# Designing a minibinder for a Cro/CI family regulator

A phenylalanine on one of the target's helices offers a broad, nonpolar ring to a binder, with lysine and arginine side chains nearby. The target is a Cro/CI family transcriptional regulator from Gammaproteobacteria, and its partner is a 73-residue minibinder.

Target sequence: MNTKQLKRAIFLAGGQTNLAKQVGLSQPYIWNWLNRDRCVPAEFVIPVCKATDWEVTPNQLRPDIYPNQSDGIPTKKSGKAA

Starting binder: SMTPIERFSKEIRKIAAKLVEKKDYAGAFRVMRKYADQISLRPIYDAASGNEDLIEVILDFALEMEEERRRNQ

Modelled complex:
Amino acid sequence: MNTKQLKRAIFLAGGQTNLAKQVGLSQPYIWNWLNRDRCVPAEFVIPVCKATDWEVTPNQLRPDIYPNQSDGIPTKKSGKAA
Amino acid sequence: SMTPIERFSKEIRKIAAKLVEKKDYAGAFRVMRKYADQISLRPIYDAASGNEDLIEVILDFALEMEEERRRNQ
Repeated sequence: MNTKQLKRAIFLAGGQTNLAKQVGLSQPYIWNWLNRDRCVPAEFVIPVCKATDWEVTPNQLRPDIYPNQSDGIPTKKSGKAA
Repeated sequence: SMTPIERFSKEIRKIAAKLVEKKDYAGAFRVMRKYADQISLRPIYDAASGNEDLIEVILDFALEMEEERRRNQ
């Protein structure tokens, strides 16, 4: 379990309330992920990564779901064809 | 060119980073907390790239400040 990357995602998004807003939730959900569950639910991994402009990757949050470093990252951001 | 506030923030970041390097985390927190309203934490985070101990101090400090503000409201 890697709560360090969730802390990083919270910081990059501008705080727990700002992250919650960006993923369509309220702040207590983010607090529970960090302090109670100690993980990000599978369905919110991509929305959280997107909120950090992909500075935090799906592999960093949930390596059990996204085992490779580029898993879940849009190929369009890497500059291949539009 | 750097504004006076940006230069001041850079100097505070240097002081905090040196305290973390010497494992004086309480001192680093005290310096960052004293000037938190005057500086952004993002440039400090960016400058800490590759220093995992300093990054963790910054992340924990940001969470403490957020929780402190919520408790005081």

All structures and outcomes here come from computation, and none from experiment.

At the start, the binder's third and fourth helices gather around target Phe11, while its acidic side chains pair with target Lys4 and Lys7. Every substitution is made in the binder, on the running best.

## Leucine 19 to tyrosine, leucine 41 to proline

Leu19, in helix 1, has no lasting target contact, while Leu41, in helix 3, rests on target Phe11. How does this variant fare against the starting design?

It is predicted to fare better and becomes the running best. Pro41 still meets Phe11, Tyr19 stays off the interface, and binder Arg42 loses its salt bridge to target Glu55. Proline may steady the beginning of helix 3, but the contacts do not explain the gain.

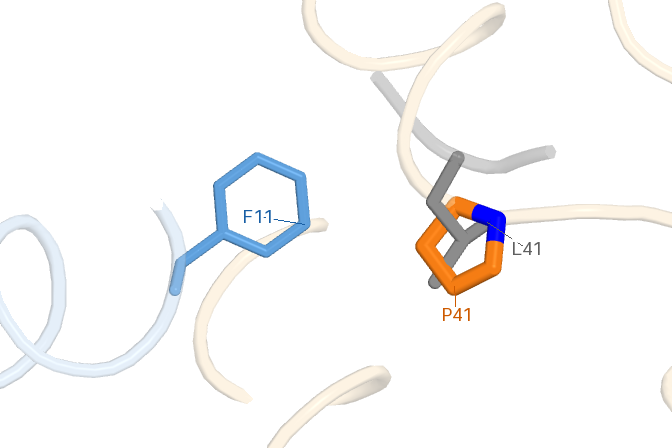
Leucine 41 to proline, with the old side chain gray, the new one orange and target Phe11 blue. Dashes in these pictures mark polar contacts in a single prediction; the text counts only contacts that most of the models share.

## Proline 43 to isoleucine, leucine 59 to valine

Pro43, in helix 3, lies off the interface, while Leu59, in helix 4, sits against target Lys7, Arg8 and Phe11. Is this variant a tighter or a looser binder than the running best?

Looser, by prediction, so it is dropped. Val59 keeps the same neighbours and binder Leu63 shifts from target Leu34 to Ile10 and Phe11, but hydrogen bonds to target Lys4 and Gln16 disappear. Either substitution could be responsible.

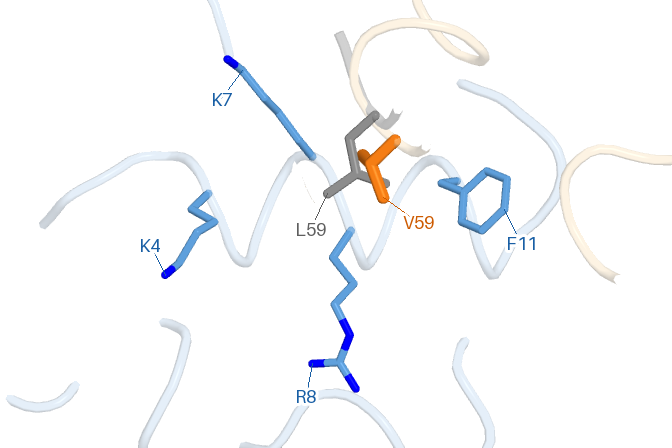
Leucine 59 to valine, beside target Lys4, Lys7, Arg8 and Phe11.

## Lysine 18 to proline, leucine 59 to valine, alanine 62 to glycine

Lys18, in helix 1, has no regular target partner, whereas Leu59 and Ala62, in helix 4, both touch target Phe11. What do these substitutions do to affinity?

They sharply reduce predicted affinity. Gly62 hardly reaches the ring, and the hydrogen bonds to target Lys4 and Gln16 go again. Proline may also disturb helix 1, since it lacks the backbone hydrogen that helical bonding needs.

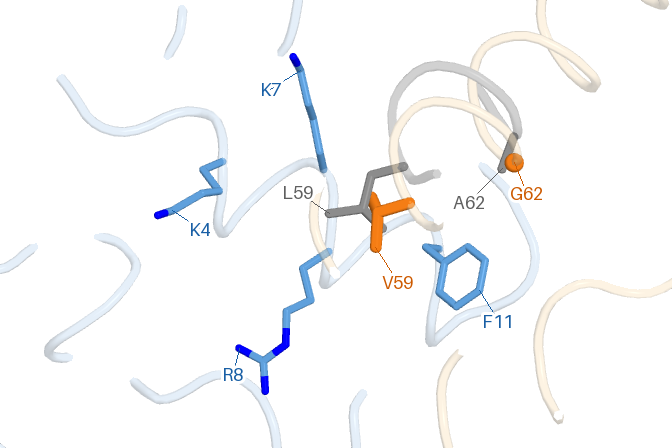
Leucine 59 to valine and alanine 62 to glycine, near target Lys7, Arg8 and Phe11.

## Tyrosine 45 to arginine, arginine 70 to tyrosine

Tyr45, in helix 3, hydrogen-bonds to target Arg8 and covers Phe11 and Leu12. Binder Arg70, in helix 4, hydrogen-bonds to target Thr17 and leans on Gln27. How does the swap compare with the running best?

It fares far worse in the prediction, with no reliable placement on the target. Arginine at 45 plausibly sacrifices aromatic packing and brings positive charge near target Arg8.

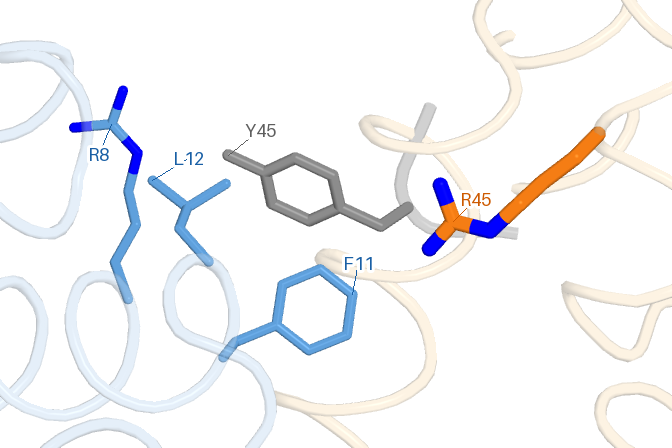
Tyrosine 45 to arginine, overlaid on the earlier pose with target Arg8, Phe11 and Leu12.

## Alanine 62 to valine, glutamate 66 to arginine

Ala62 touches target Phe11. A turn further along, Glu66 lies against target Gly15 and hydrogen-bonds to Gln16, including its backbone. Is binding tighter or looser?

Much looser, as modelled, and the bound arrangement is uncertain. Valine may crowd the ring, and arginine cannot replace glutamate as a hydrogen-bond acceptor.

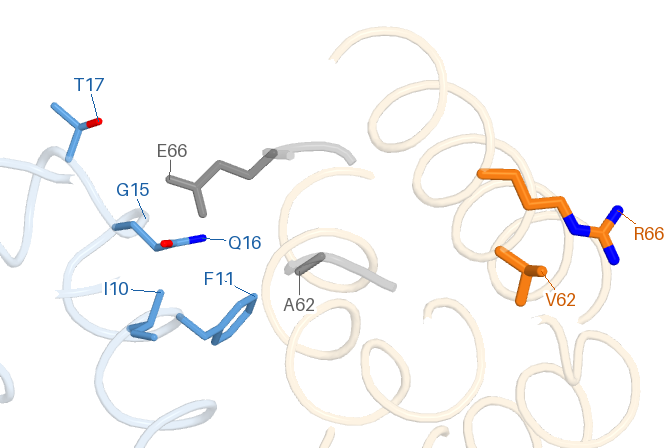
Alanine 62 to valine and glutamate 66 to arginine, overlaid on the earlier pose near target Phe11, Gly15 and Gln16.

## Leucine 63 to valine, glutamate 66 to valine

Leu63, in helix 4, reaches target Lys7, Gln16 and Leu34, and binder Glu66 bonds to that same glutamine. What happens to affinity?

Computed affinity falls steeply, and no dependable pose emerges. The short, branched valines may lose both reach and hydrogen bonding, and they suit a helix less well.

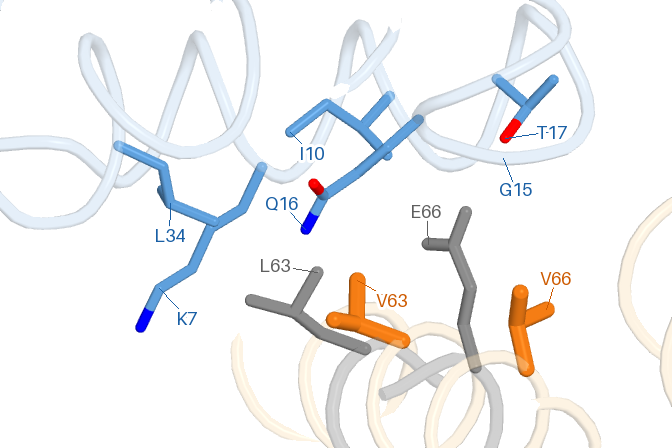
Leucine 63 and glutamate 66 to valine, with target Lys7, Gly15, Gln16 and Leu34.

## Glutamate 67 to leucine, arginine 70 to histidine

Glu67, in helix 4, only grazes target Gln16, Gln27 and Trp31, while binder Arg70 engages target Thr17 and Gln27. How does this variant fare?

Far worse, the prediction says. Leu67 just brushes target Gln16, His70 holds no lasting contact, and binder Glu66 loses a hydrogen bond to Gln16. This polar edge of the site seems to prefer long, polar partners.

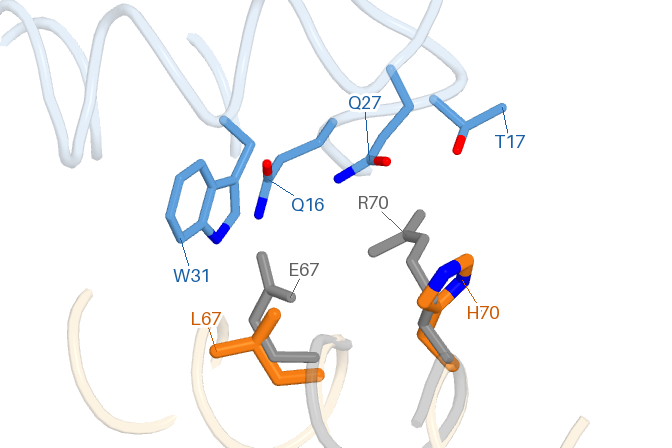
Glutamate 67 to leucine and arginine 70 to histidine, with target Gln16, Thr17, Gln27 and Trp31.

## Tyrosine 45 to serine, leucine 59 to aspartate, arginine 70 to threonine

Tyr45 and Leu59 both contact target Arg8 and Phe11, and binder Arg70 reaches target Thr17 and Gln27. Is this a tighter or a looser binder?

It is expected to be far looser, and it cannot be placed with confidence. Although aspartate might seem to suit the basic neighbours, it probably puts charge against the ring just as serine uncovers it.

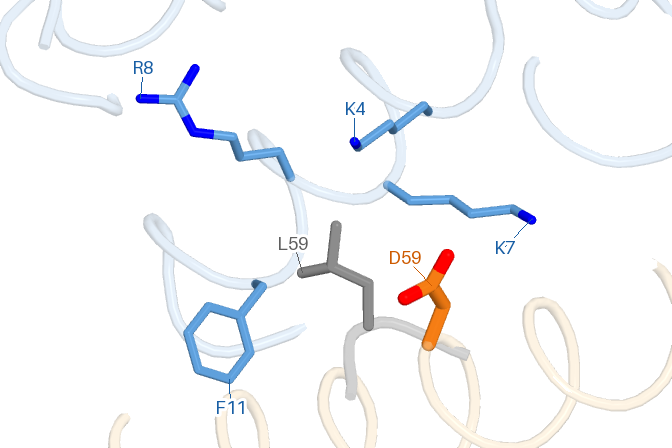
Leucine 59 to aspartate, overlaid on the earlier pose with target Lys7, Arg8 and Phe11.

## Glutamate 52 to aspartate, glutamate 56 to proline

Early in helix 4, Glu52 holds target Lys4 through a salt bridge and a backbone hydrogen bond, and binder Glu56 lies against the same lysine. What does this pair do to affinity?

It greatly reduces modelled affinity, leaving the pose unresolved. Aspartate keeps the charge with less reach, and proline may distort a helix that carries much of the interface.

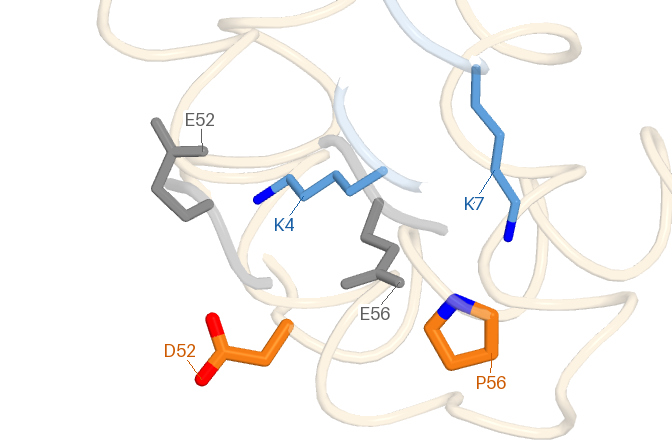
Glutamate 52 to aspartate and glutamate 56 to proline, overlaid on the earlier pose with target Lys4 and Lys7.

## Arginine 42 to leucine, glutamate 56 to aspartate

Arg42, in helix 3, flanks target Phe11, while binder Glu56 meets target Lys4. How does this variant compare with the running best?

It is computed to fare far worse, without a trustworthy bound structure. Both replacements are shorter, so lost reach is a possible cause.

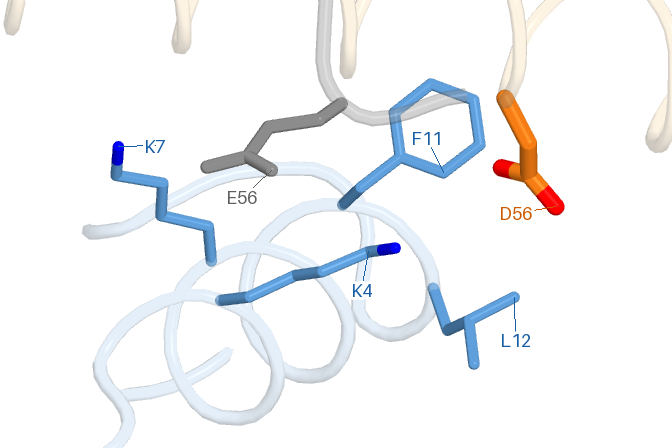
Glutamate 56 to aspartate, overlaid on the earlier pose with target Lys4, Lys7, Phe11 and Leu12.

## Leucine 63 to methionine, glutamate 67 to lysine

Leu63 sits among target Lys7, Gln16 and Leu34, and binder Glu67 skims target Gln16, Gln27 and Trp31. Does the variant bind more tightly or more loosely?

Far more loosely, by prediction, and its position is uncertain. Methionine's flexibility or the reversed charge could be the cost, but there are no reliable contacts to tell us.

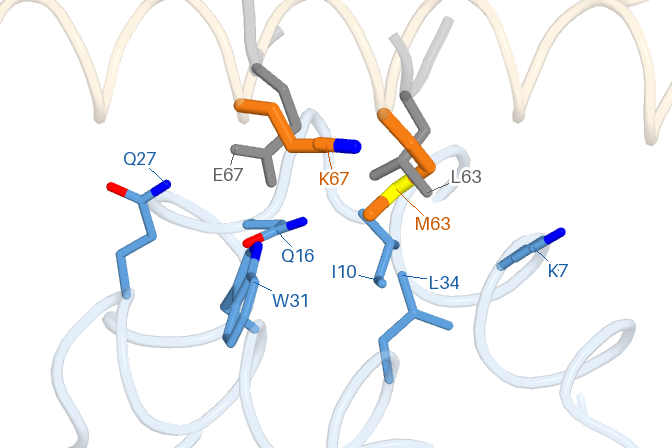
Leucine 63 to methionine and glutamate 67 to lysine, with target Lys7, Gln16, Trp31 and Leu34.

## Phenylalanine 29 to lysine, serine 40 to proline

Neither Phe29, in helix 2, nor Ser40, in the loop before helix 3, consistently touches the target. What do these substitutions do to affinity?

They raise predicted affinity, and this variant becomes the running best. Both new residues stay off the interface, but binder Arg42 regains its salt bridge to target Glu55. A stiffer loop may help position helix 3, though the lysine could also contribute.

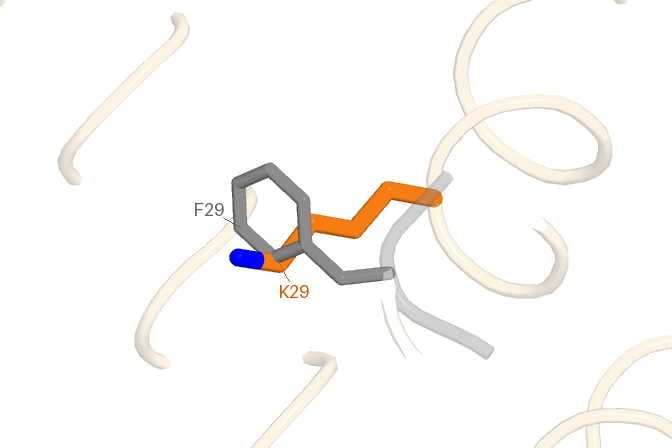
Phenylalanine 29 to lysine, with no target residue near enough to draw.

## Leucine 59 to valine, alanine 62 to glycine, arginine 69 to alanine

Leu59 contacts target Lys7, Arg8 and Phe11, and binder Ala62 adjoins the ring. Arg69, also in helix 4, has no lasting target contact. How does this combination fare?

It is predicted to fare better and becomes the running best. Val59 keeps its partners, Gly62 scarcely touches the ring, and binder Leu63 trades target Gln16 for Phe11. Binder Glu52 loses its bonds to target Lys4.

The same valine and glycine accompany proline 18 in a far poorer variant, so their effect cannot be read alone. The absence of that proline, the new Ala69 or the changes at 29 and 40 may make the difference; the contacts do not settle it.

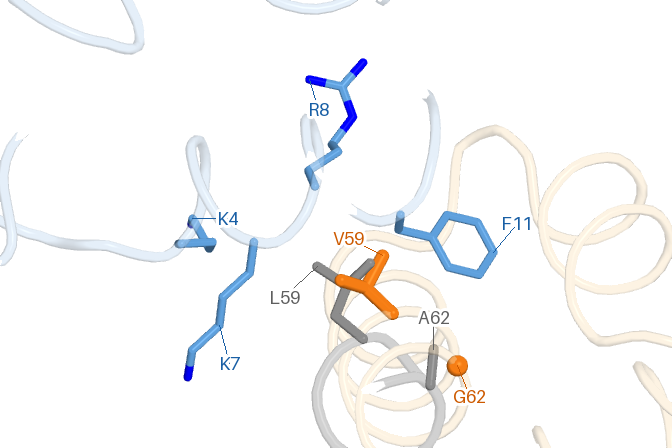
Leucine 59 to valine and alanine 62 to glycine, beside target Lys4, Lys7, Arg8 and Phe11.

## Glutamate 56 to aspartate, glutamate 66 to alanine

In the running best, Glu56 rests on target Lys4 and Glu66 on target Gly15. Is the variant tighter or looser?

Much looser, as computed, with no convincing pose. Shortening both side chains may weaken contact at opposite ends of the site.

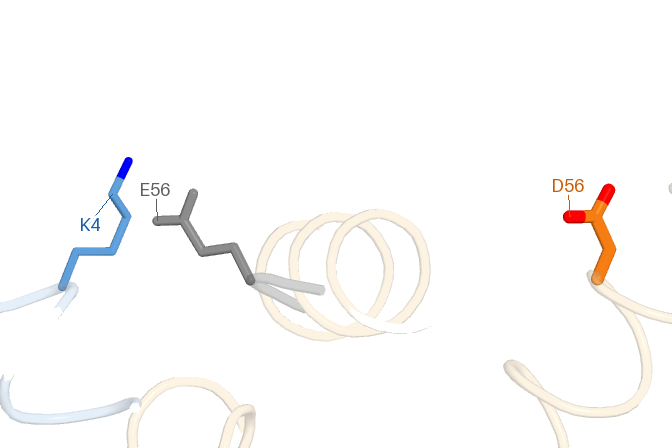
Glutamate 56 to aspartate, overlaid on the earlier pose with target Lys4.

## Valine 59 to threonine, arginine 70 to glutamine

Val59 nestles against target Lys7, Arg8 and Phe11, while binder Arg70 lies along target Gln27. What becomes of affinity?

Predicted affinity drops markedly. Thr59 keeps the same neighbours, while Gln70 only brushes target Thr17 and Gln27. Threonine resembles valine in shape, so the cost may come from its hydroxyl in a nonpolar patch, from losing arginine, or from both.

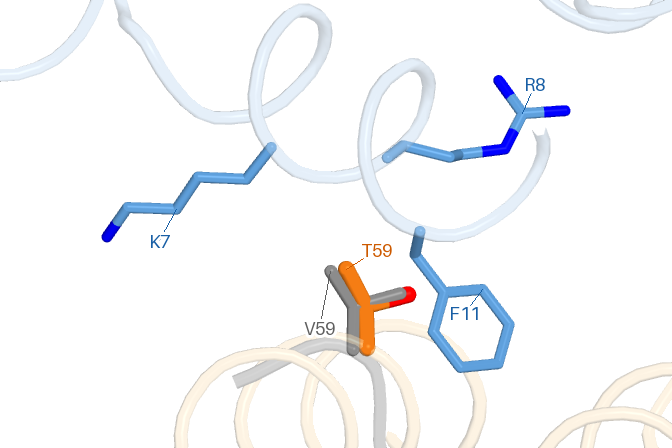
Valine 59 to threonine, with target Lys7, Arg8 and Phe11.

## Valine 59 to serine, leucine 63 to asparagine, arginine 70 to proline

Val59 and Leu63 share target Lys7 and Phe11, and binder Arg70 meets target Gln27. How does this variant fare against the running best?

Far worse in the model, which gives it no secure placement. The polar replacements probably strip nonpolar cover from the ring, and proline may fray the end of helix 4.

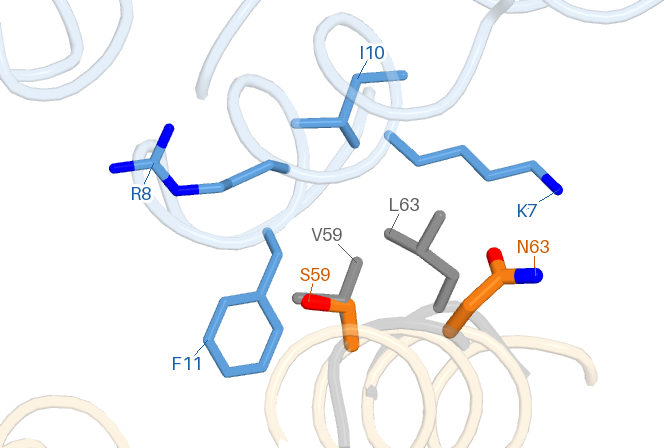
Valine 59 to serine and leucine 63 to asparagine, overlaid on the earlier pose with target Lys7, Arg8, Ile10 and Phe11.

## What this target wants from a binder

The overall best carries Tyr19, Lys29, Pro40, Pro41, Val59, Gly62 and Ala69. It is predicted to fare far better than the start, and its interface is modelled with confidence.

Final binder: SMTPIERFSKEIRKIAAKYVEKKDYAGAKRVMRKYADQIPPRPIYDAASGNEDLIEVIVDFGLEMEEEARRNQ

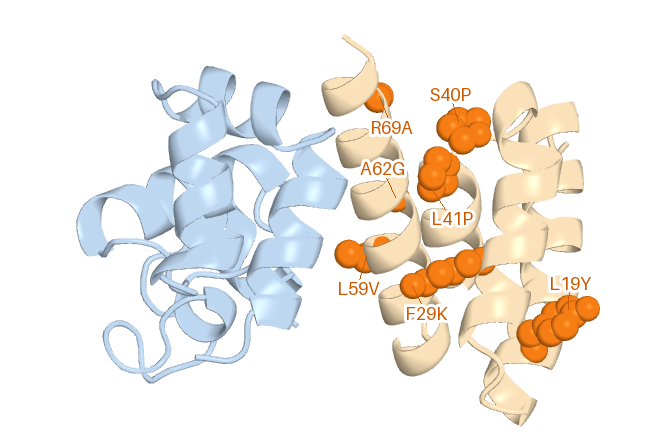
The final complex, with the target pale blue, the binder pale orange and side chains that differ from the start as orange spheres.

The predictions favor nonpolar cover for target Phe11. The binder supplies it with Pro41, the long stem of Arg42, aliphatic side chains at 59 and 63, and the ring of Tyr45, which also hydrogen-bonds to target Arg8.

Around that centre, they favor keeping long, charged binder residues: Glu56 by target Lys4, Glu66 by target Gly15 and Arg70 by target Gln27. Binder Asp60 pairs with target Lys7, though it is never varied.

They disfavor variants that put polar groups at 59 or 63, shorten those outer side chains, or introduce proline at 18, 56 or 70. Proline near the start of helix 3, by contrast, appears in improved variants, and every gain includes a change away from the interface. Because the substitutions always come in groups, each preference remains an inference.